The target is Shedu protein SduA C-terminal domain-containing protein.

Target sequence: MWNIEEVEKKLLKAYLNDSETELLAILKNNTFLFYDLFTRKYGIQPIFRELNFGNEFRCDFAWLNDNSSGPEWVLVEIEKPKMNLFKNDNKPTAPFQAAIEQVKNWDQYFQQHPAEKKRIFGSVARFRLILVTGTHEEWQSEQGKRWRAYHHNNTNIEIRSMQTFWKSLTAIKTKPEEFWSFEEKPKTLSHSALSDYWKNYEYMDNWRGIDL

Starting minibinder sequence: GEQERKNEARREKIRALVRSILALIEEQSGKIGIDQKRLAYLSKIADEIYNDKDTMSGSDLAQGVIVLAQMERYLERMLRENREAMRKAGIPN

Backbone model:
């Protein structure tokens, strides 16, 4: 079970140190921090870590949103919490542009490798792509708001700050009863457990034979 | 047809699981050391699935069965752990 006070201290330390590595370590062991990103209405959803897409790409976290319109796989990339997003001329910085390109490349990779997509995920109706980086203040700036509004309208990449994890932390403190299902899967699972998960999940039996 | 039979079987499982869940919740209601707010929340979720079962798709019915089965196991564990804790503390509960 999680020590909420200890997790809060570690999360703050990771933010103050601008440490992607510390943040990833915390997230791997504390699935409740993904509560704000979950859209599943009921029950438990295991979260998988460090997915390899061939030899070319790596995804930090993923889970299945098993909804009625088909399997939506959520793919999450974590970057530095204090990444500078915009240059003085309002153009994206090189690190921010590289992070965006990495997430875009996942979607392109699976368009070009449908057999690999099926091997890794079983069946995919769509991806929900999430990039977590940048400070809350930077996203509240005019540059951040304008860029997110454009990106939201033109791509399926959802971009969040570390606020998403602090919202989850607030939620478990104020509504702990809603976290019963996360308590069943308190730590993330390795990529090696992914295929066994969906092969043994009755929901996926309904979708594996359908060409999506 | 076949899909209708599967879905009706799933609805029957939902009925049985909800009956079991509500009995487990009633048994734990008002007990020392049992989080009553959590029982109320779980009861609400079980009621929602039960009330929606006749309009759910096959995929939603399958998800409902899985969620309720997990909830039943969770409630059984809560009760078992509370009984052991109260027994060790010498508290009648």
């Amino acid at each position: 079970m999680w020590n909420i006070e200890e997790v809060e201290k570690k999360l703050l330390k990771a933010y103050l140190n601008d440490s992607e590595t510390e943040l990833l370590a915390i997230l791997k062991n504390n699935t409740f921090l993904f509560y704000d990103l979950f859209t599943r209405k009921y029950g438990i959803q295991p979260i998988f870590r460090e997915l390899n897409f061939g030899n070319e790409f790596r995804c930090d976290f993923a889970w299945l949103n098993d909804n009625s319109s088909g399997p939506e796989w959520v793919l999450v990339e974590i970057e530095k919490p204090k990444m500078n997003l915009f240059k003085n001329d309002n153009k994206p910085t090189a690190p921010f542009q590289a992070a965006i390109e990495q997430v875009k490349n996942w979607d392109q990779y699976f368009q070009q490798h449908p057999a690999e997509k099926k091997r890794i995920f079983g069946s995919v109706a769509r991806f929900r792509l999430i990039l977590v980086t940048g400070t809350h203040e930077e996203w509240q700036s005019e540059q951040g708001k304008r860029w997110r509004a454009y990106h939201h309208n033109n791509t399926n990449i959802e971009i969040r700050s570390m606020q998403t994890f602090w919202k989850s932390l607030t939620a478990i403190k104020t509504k702990p009863e809603e976290f019963w299902s996360f308590e069943e899967k308190p730590k993330t699972l390795s990529h090696s457990a992914l295929s066994d998960y969906w092969k043994n999940y009755e929901y996926m039996d309904n979708w594996r034979g359908i060409d999506l | 047809g076949e899909q209708e039979r599967k879905n009706e079987a799933r609805r029957e499982k939902i009925r049985a699981l909800v009956r079991s869940i509500l009995a487990l919740i009633e048994e734990q209601s008002g007990k020392i050391g049992i989080d009553q707010k959590r029982l109320a929340y779980l009861s609400k979720i079980a009621d929602e699935i039960y009330n929606d079962k006749d309009t759910m798709s096959g995929s939603d019915l399958a998800q409902g069965v899985i969620v309720l089965a997990q909830m039943e196991r969770y409630l059984e564990r809560m009760l078992r752990e509370n009984r052991e804790a109260m027994r060790k503390a010498g508290i009648p509960n």

Every structure and binding outcome described here comes from computational prediction rather than measurement.

## Design 1: K37I

In the binder's second helix, K37 rests against the target's E177 and forms a salt bridge with it. Does K37I make a better binder, a worse one, or an equivalent one?

An equivalent one, by prediction. Isoleucine still touches E177 but cannot pair with its charge, so that salt bridge seems dispensable. The starting design remains the parent sequence, on which the next substitution is made.

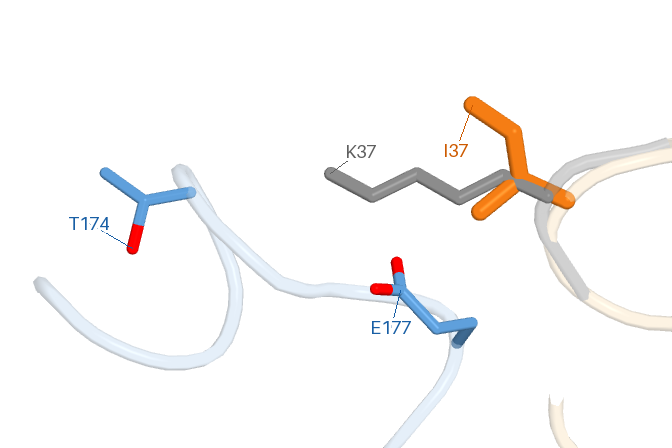
K37I beside target T174 and E177, with the old side chain gray, the new one orange and target residues blue. These views use one predicted model apiece and draw its polar contacts as dashes; the discussion ignores those that don't recur across predictions.

## Design 2: R38E

Next door, binder R38 hydrogen-bonds to the backbone of target P176, lies against E177 and forms a salt bridge with E183. What would you expect R38E to do to binding?

Probably weaken it greatly. The prediction finds no reliable binding pose, so the new contacts are unknown. A negative charge between two target glutamates is likely repelled. R38 stays.

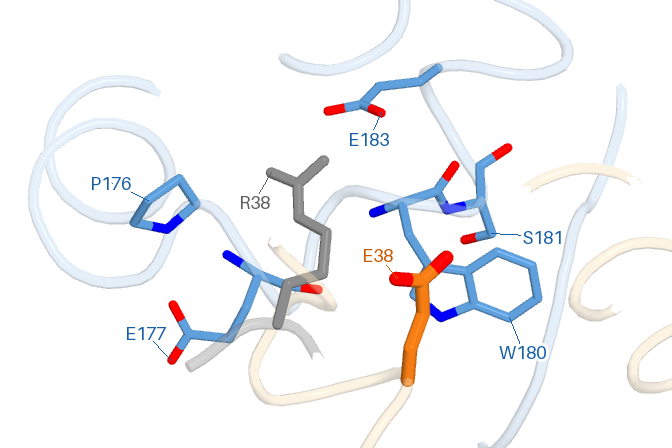
R38E overlaid on the earlier design's pose, with target P176, E177, W180, S181 and E183.

## Design 3: Y41K

Binder Y41, also in helix 2, lies across the target's E177, E178 and W180. Is Y41K an upgrade over the parent sequence?

No, it is a predicted downgrade, and Y41 stays. Lysine forms a salt bridge with E178, and binder I45 now reaches W180, but the ring's packing is gone. One charge pair apparently cannot replace that broad contact.

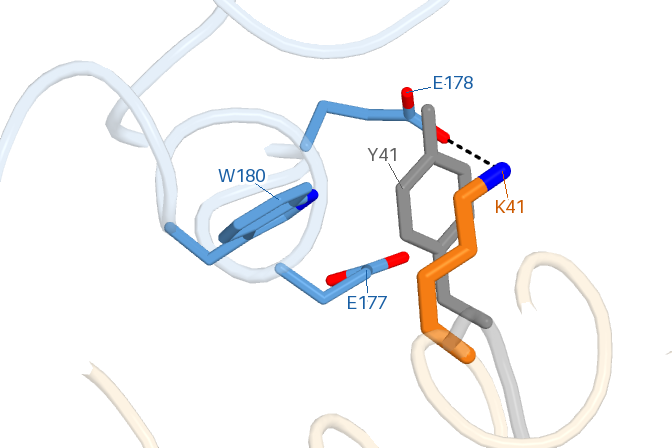
Y41K with target E177, E178 and W180.

## Design 4: D52V

Farther along helix 2, binder D52 only grazes the target's K41 and Y42. Is D52V likely to reinforce the interaction?

No, predicted binding is about the same, and the substitution is set aside. Valine makes no lasting target contact. Binder R10 loses its salt bridge with target E202, and binder E48 and I49 let go of target Y42, suggesting that these contacts can be spared.

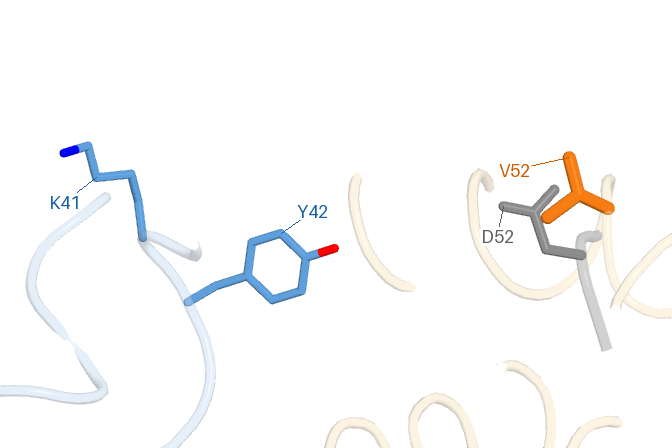
D52V with target K41 and Y42.

## Design 5: Y74H

In helix 3, binder Y74 sits against target W180 and hydrogen-bonds to E183. Is Y74H better, worse or equivalent for binding?

Better, by prediction, and Y74H joins the parent sequence. Histidine keeps the W180 contact, while touching and hydrogen-bonding to E184 in place of E183. Binder R38 now reaches W180 too. The smaller ring may let both side chains settle around the tryptophan.

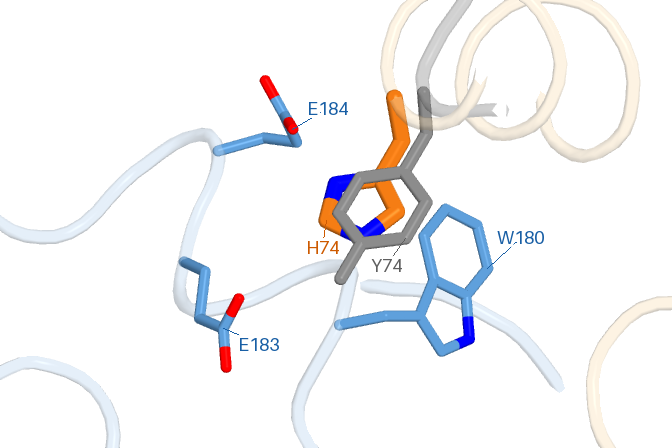
Y74H with target W180, E183 and E184.

## Design 6: R38Y

Binder R38 now touches target E177 and W180, alongside its hydrogen bond to the P176 backbone and its salt bridge with E183. What should R38Y do to binding strength?

It is expected to weaken it sharply, so R38 stays. Tyrosine keeps the backbone bond, packs against P176, E177 and W180, and hydrogen-bonds to E183, which binder H74 also touches. The salt bridge is missing, however. Together with R38E, this suggests that the acidic patch needs a positive charge here.

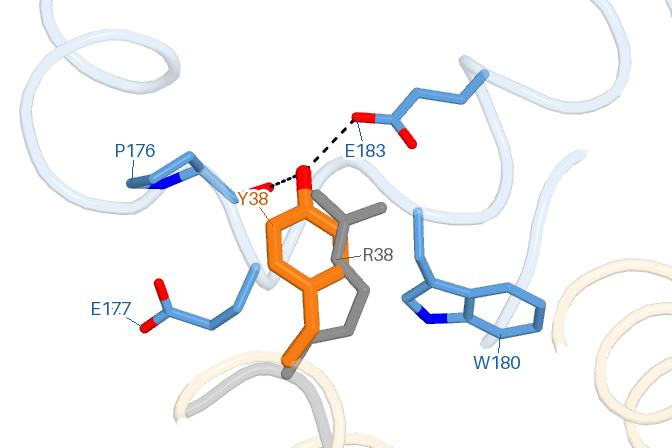
R38Y with target P176, E177, W180 and E183.

## Design 7: I66V

Binder I66, in helix 3, leans on the target's Y201. Does I66V improve on the parent sequence?

No, it is a sideways move in predicted binding and is not kept. Valine still meets Y201, and binder A62 gains a contact with target Y203. Isoleucine's extra carbon appears to add little.

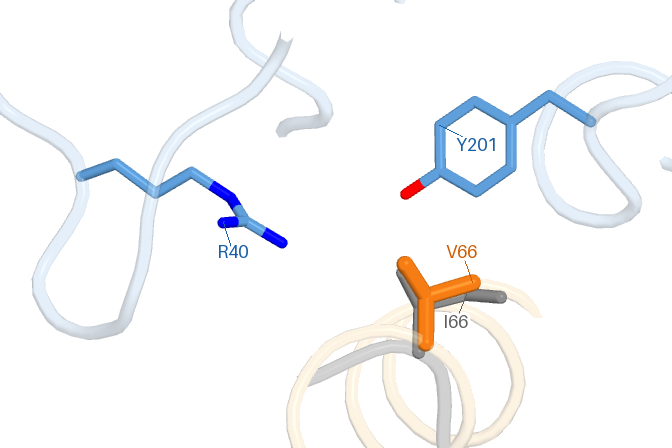
I66V with target R40 and Y201.

## Design 8: R77Y

Later in helix 3, binder R77 forms a salt bridge with target E184. Is the interaction likely to be reinforced by R77Y?

No, it is predicted to be undermined, and R77 stays. Tyrosine finds no stable partner. Binder Q70 gains a hydrogen bond to target S181, but binder E48 and I49 lose target Y42, and binder Q63 loses a hydrogen bond to target D66. The charge pair may help hold the helix in position.

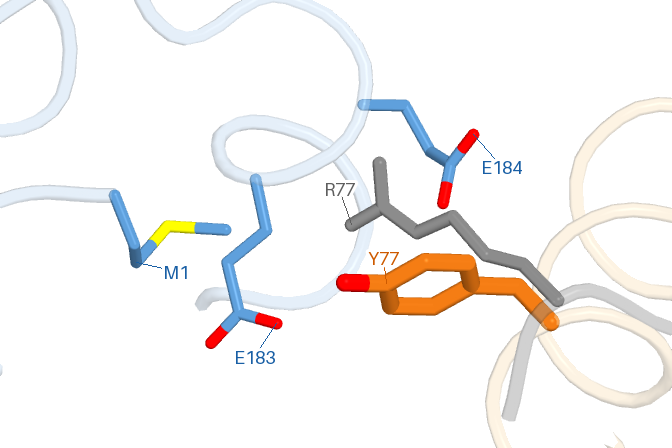
R77Y with target M1, E183 and E184.

## Design 9: I49L

Binder I49, in helix 2, contacts the ring of target Y42. Does I49L give a better, worse or equivalent binder?

An equivalent one, as modelled, so I49 is retained. Leucine makes the same contact, and either hydrophobic shape seems to serve.

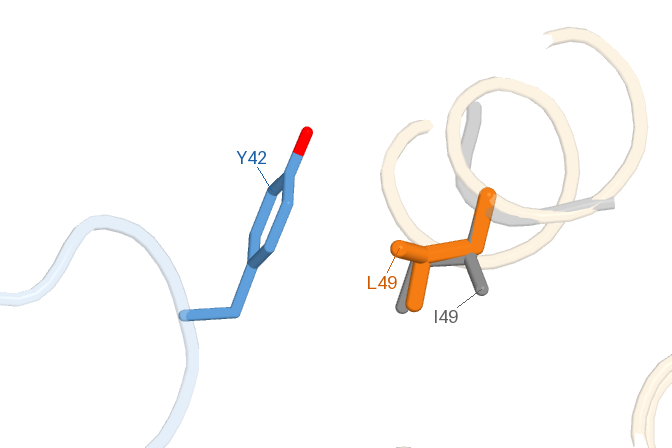
I49L with target Y42.

## Design 10: I66D

Binder I66 still rests against target Y201. What would you expect from I66D?

Stronger predicted binding, and I66D enters the parent sequence alongside Y74H. Aspartate keeps the Y201 contact and adds a salt bridge with target R40, despite lying near the target's own negatively charged D66. Elsewhere, binder R10 packs against target E202, binder K13 pairs with that glutamate's charge, and binder A62 touches target Y203. Valine also brought the A62 contact without benefit, so the new salt bridges are the likelier explanation.

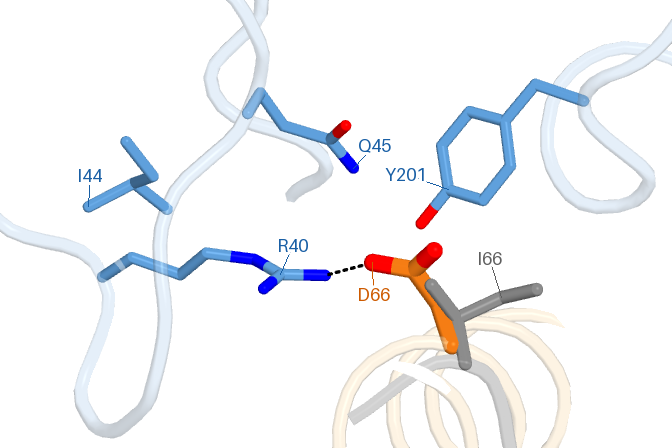
I66D with target R40, I44, Q45 and Y201.

## Design 11: L42R

From helix 2, binder L42 presses against target W180. Is L42R an upgrade?

No, it is a large predicted downgrade, and L42 stays. Arginine still touches W180, but binder R38 and H74 both lose that residue, and R38 also loses its bond to the target's P176 backbone. A long, charged side chain probably disrupts the cluster that compact, nonpolar leucine supports.

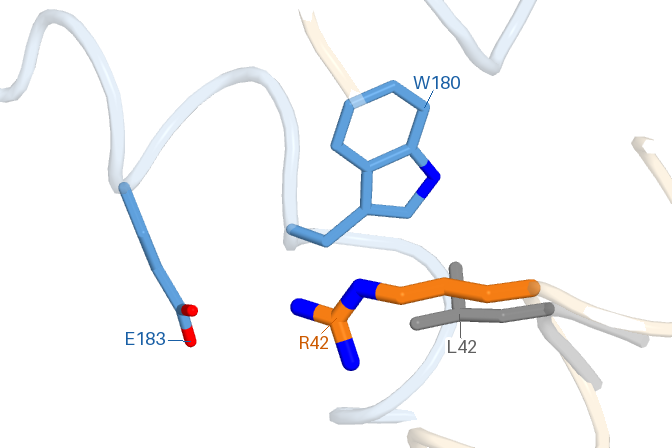
L42R with target W180 and E183.

## Design 12: H74R

Binder H74 touches target W180 and E184 and hydrogen-bonds to the latter. Is H74R likely to reinforce the interaction?

No, predicted binding is far weaker, so H74 is kept. Arginine touches E183 and forms salt bridges with E183 and E184, but leaves W180. Binder R38 also loses its packing against E177 and W180, and binder R77 its packing against E184. Tyrosine and histidine both held the tryptophan, suggesting that a ring there matters more than extra charge pairs.

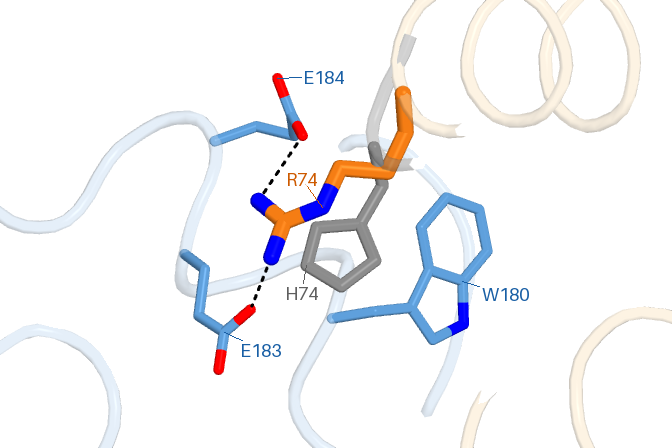
H74R with target W180, E183 and E184.

## Design 13: Q70R

Binder Q70, in helix 3, hydrogen-bonds to the backbone of target I44 and touches W180. Is Q70R better, worse or equivalent?

Equivalent in the prediction, and Q70 stays. Arginine preserves both contacts, which may be what counts. It brings a positive charge near target R40, and binder R77 loses its packing against target E184, with no evident net cost.

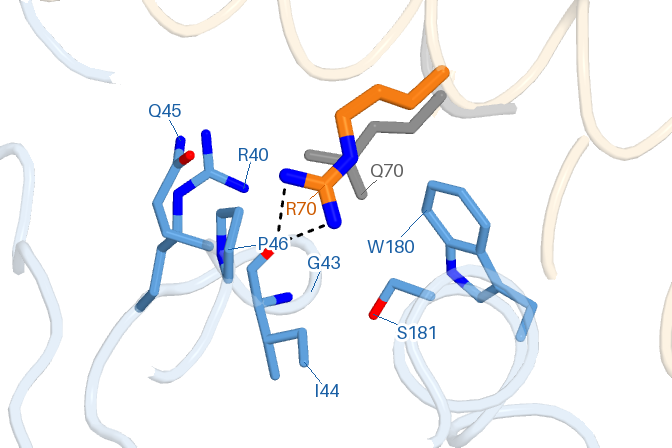
Q70R with target R40, G43, I44, Q45, P46, W180 and S181.

## Design 14: R10L

In helix 1, binder R10 lies against target E202, forms a salt bridge with it and hydrogen-bonds to N206. What would R10L do to binding strength?

Probably nothing, according to the prediction, and it is not carried forward. Leucine makes no consistent target contact. Binder K13 still pairs with E202, which may make R10 redundant.

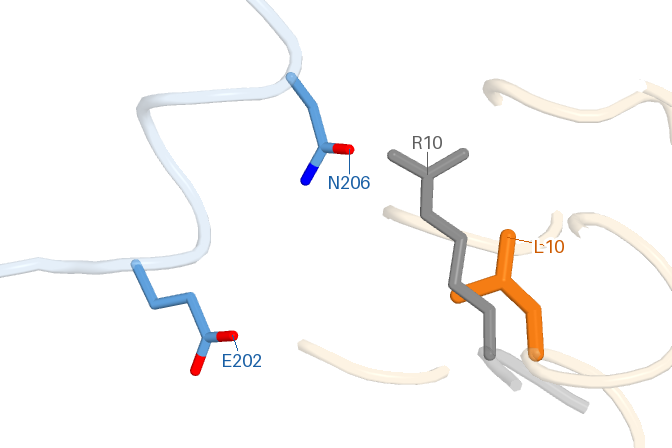
R10L with target E202 and N206.

## Design 15: D60N

Binder D60, in helix 3, sits against target S68. Is D60N an upgrade over the parent sequence?

No, predicted binding is about level, and D60 remains. Asparagine only brushes S68, so neither this contact nor the negative charge seems important.

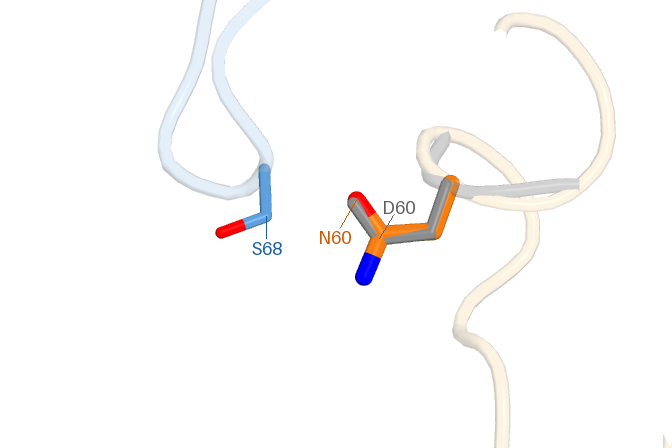
D60N with target S68.

## Design 16: Y41R

Binder Y41 still spans target E177, E178 and W180. Is the interaction likely to be reinforced by Y41R?

No, it is predicted to stay about as it is, and Y41 is retained. Arginine gives up W180 but packs against both glutamates and forms a salt bridge with E178. Binder H74 gains a hydrogen bond to the W180 backbone, while binder R73 comes near the like-charged target K185. Arginine's broad, flat end may preserve packing that lysine lost, though the two were tried in different parent sequences.

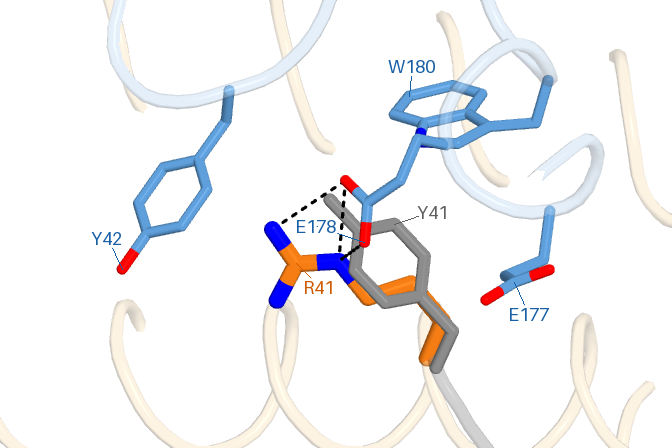
Y41R with target Y42, E177, E178 and W180.

## What this target wants

The best design carries Y74H and I66D. It is predicted to bind far better than the starting design, with a confidently modelled interface.

Final sequence: GEQERKNEARREKIRALVRSILALIEEQSGKIGIDQKRLAYLSKIADEIYNDKDTMSGSDLAQGVDVLAQMERHLERMLRENREAMRKAGIPN

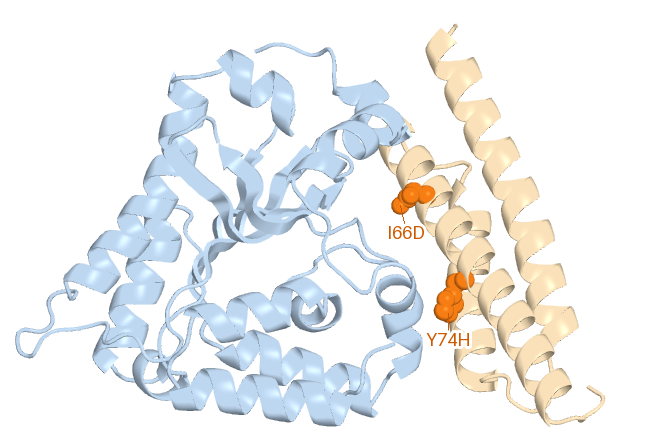
The final complex, with the target pale blue, the binder pale orange and the side chains that differ from the start shown as orange spheres.

The predictions favor a close-fitting cluster around target W180, bordered by charge pairs. On the binder, they prefer arginine at 38 facing target E183, leucine at 42, and a compact ring at 74, where histidine does best. They also favor a side chain that packs broadly at 41, either tyrosine or arginine, an arginine at 77 for target E184, and aspartate at 66 for target R40. Binder V67 and M71 also touch W180, but were not varied.

Binder positions 10, 37, 49, 52, 60 and 70 tolerate the substitutions tried, without gain. The predictions argue against removing the positive charge at 38 or 77, placing lysine at 41, or putting arginine at 42 or 74. Even on this acidic surface, a new salt bridge appears to help only when the surrounding packing survives.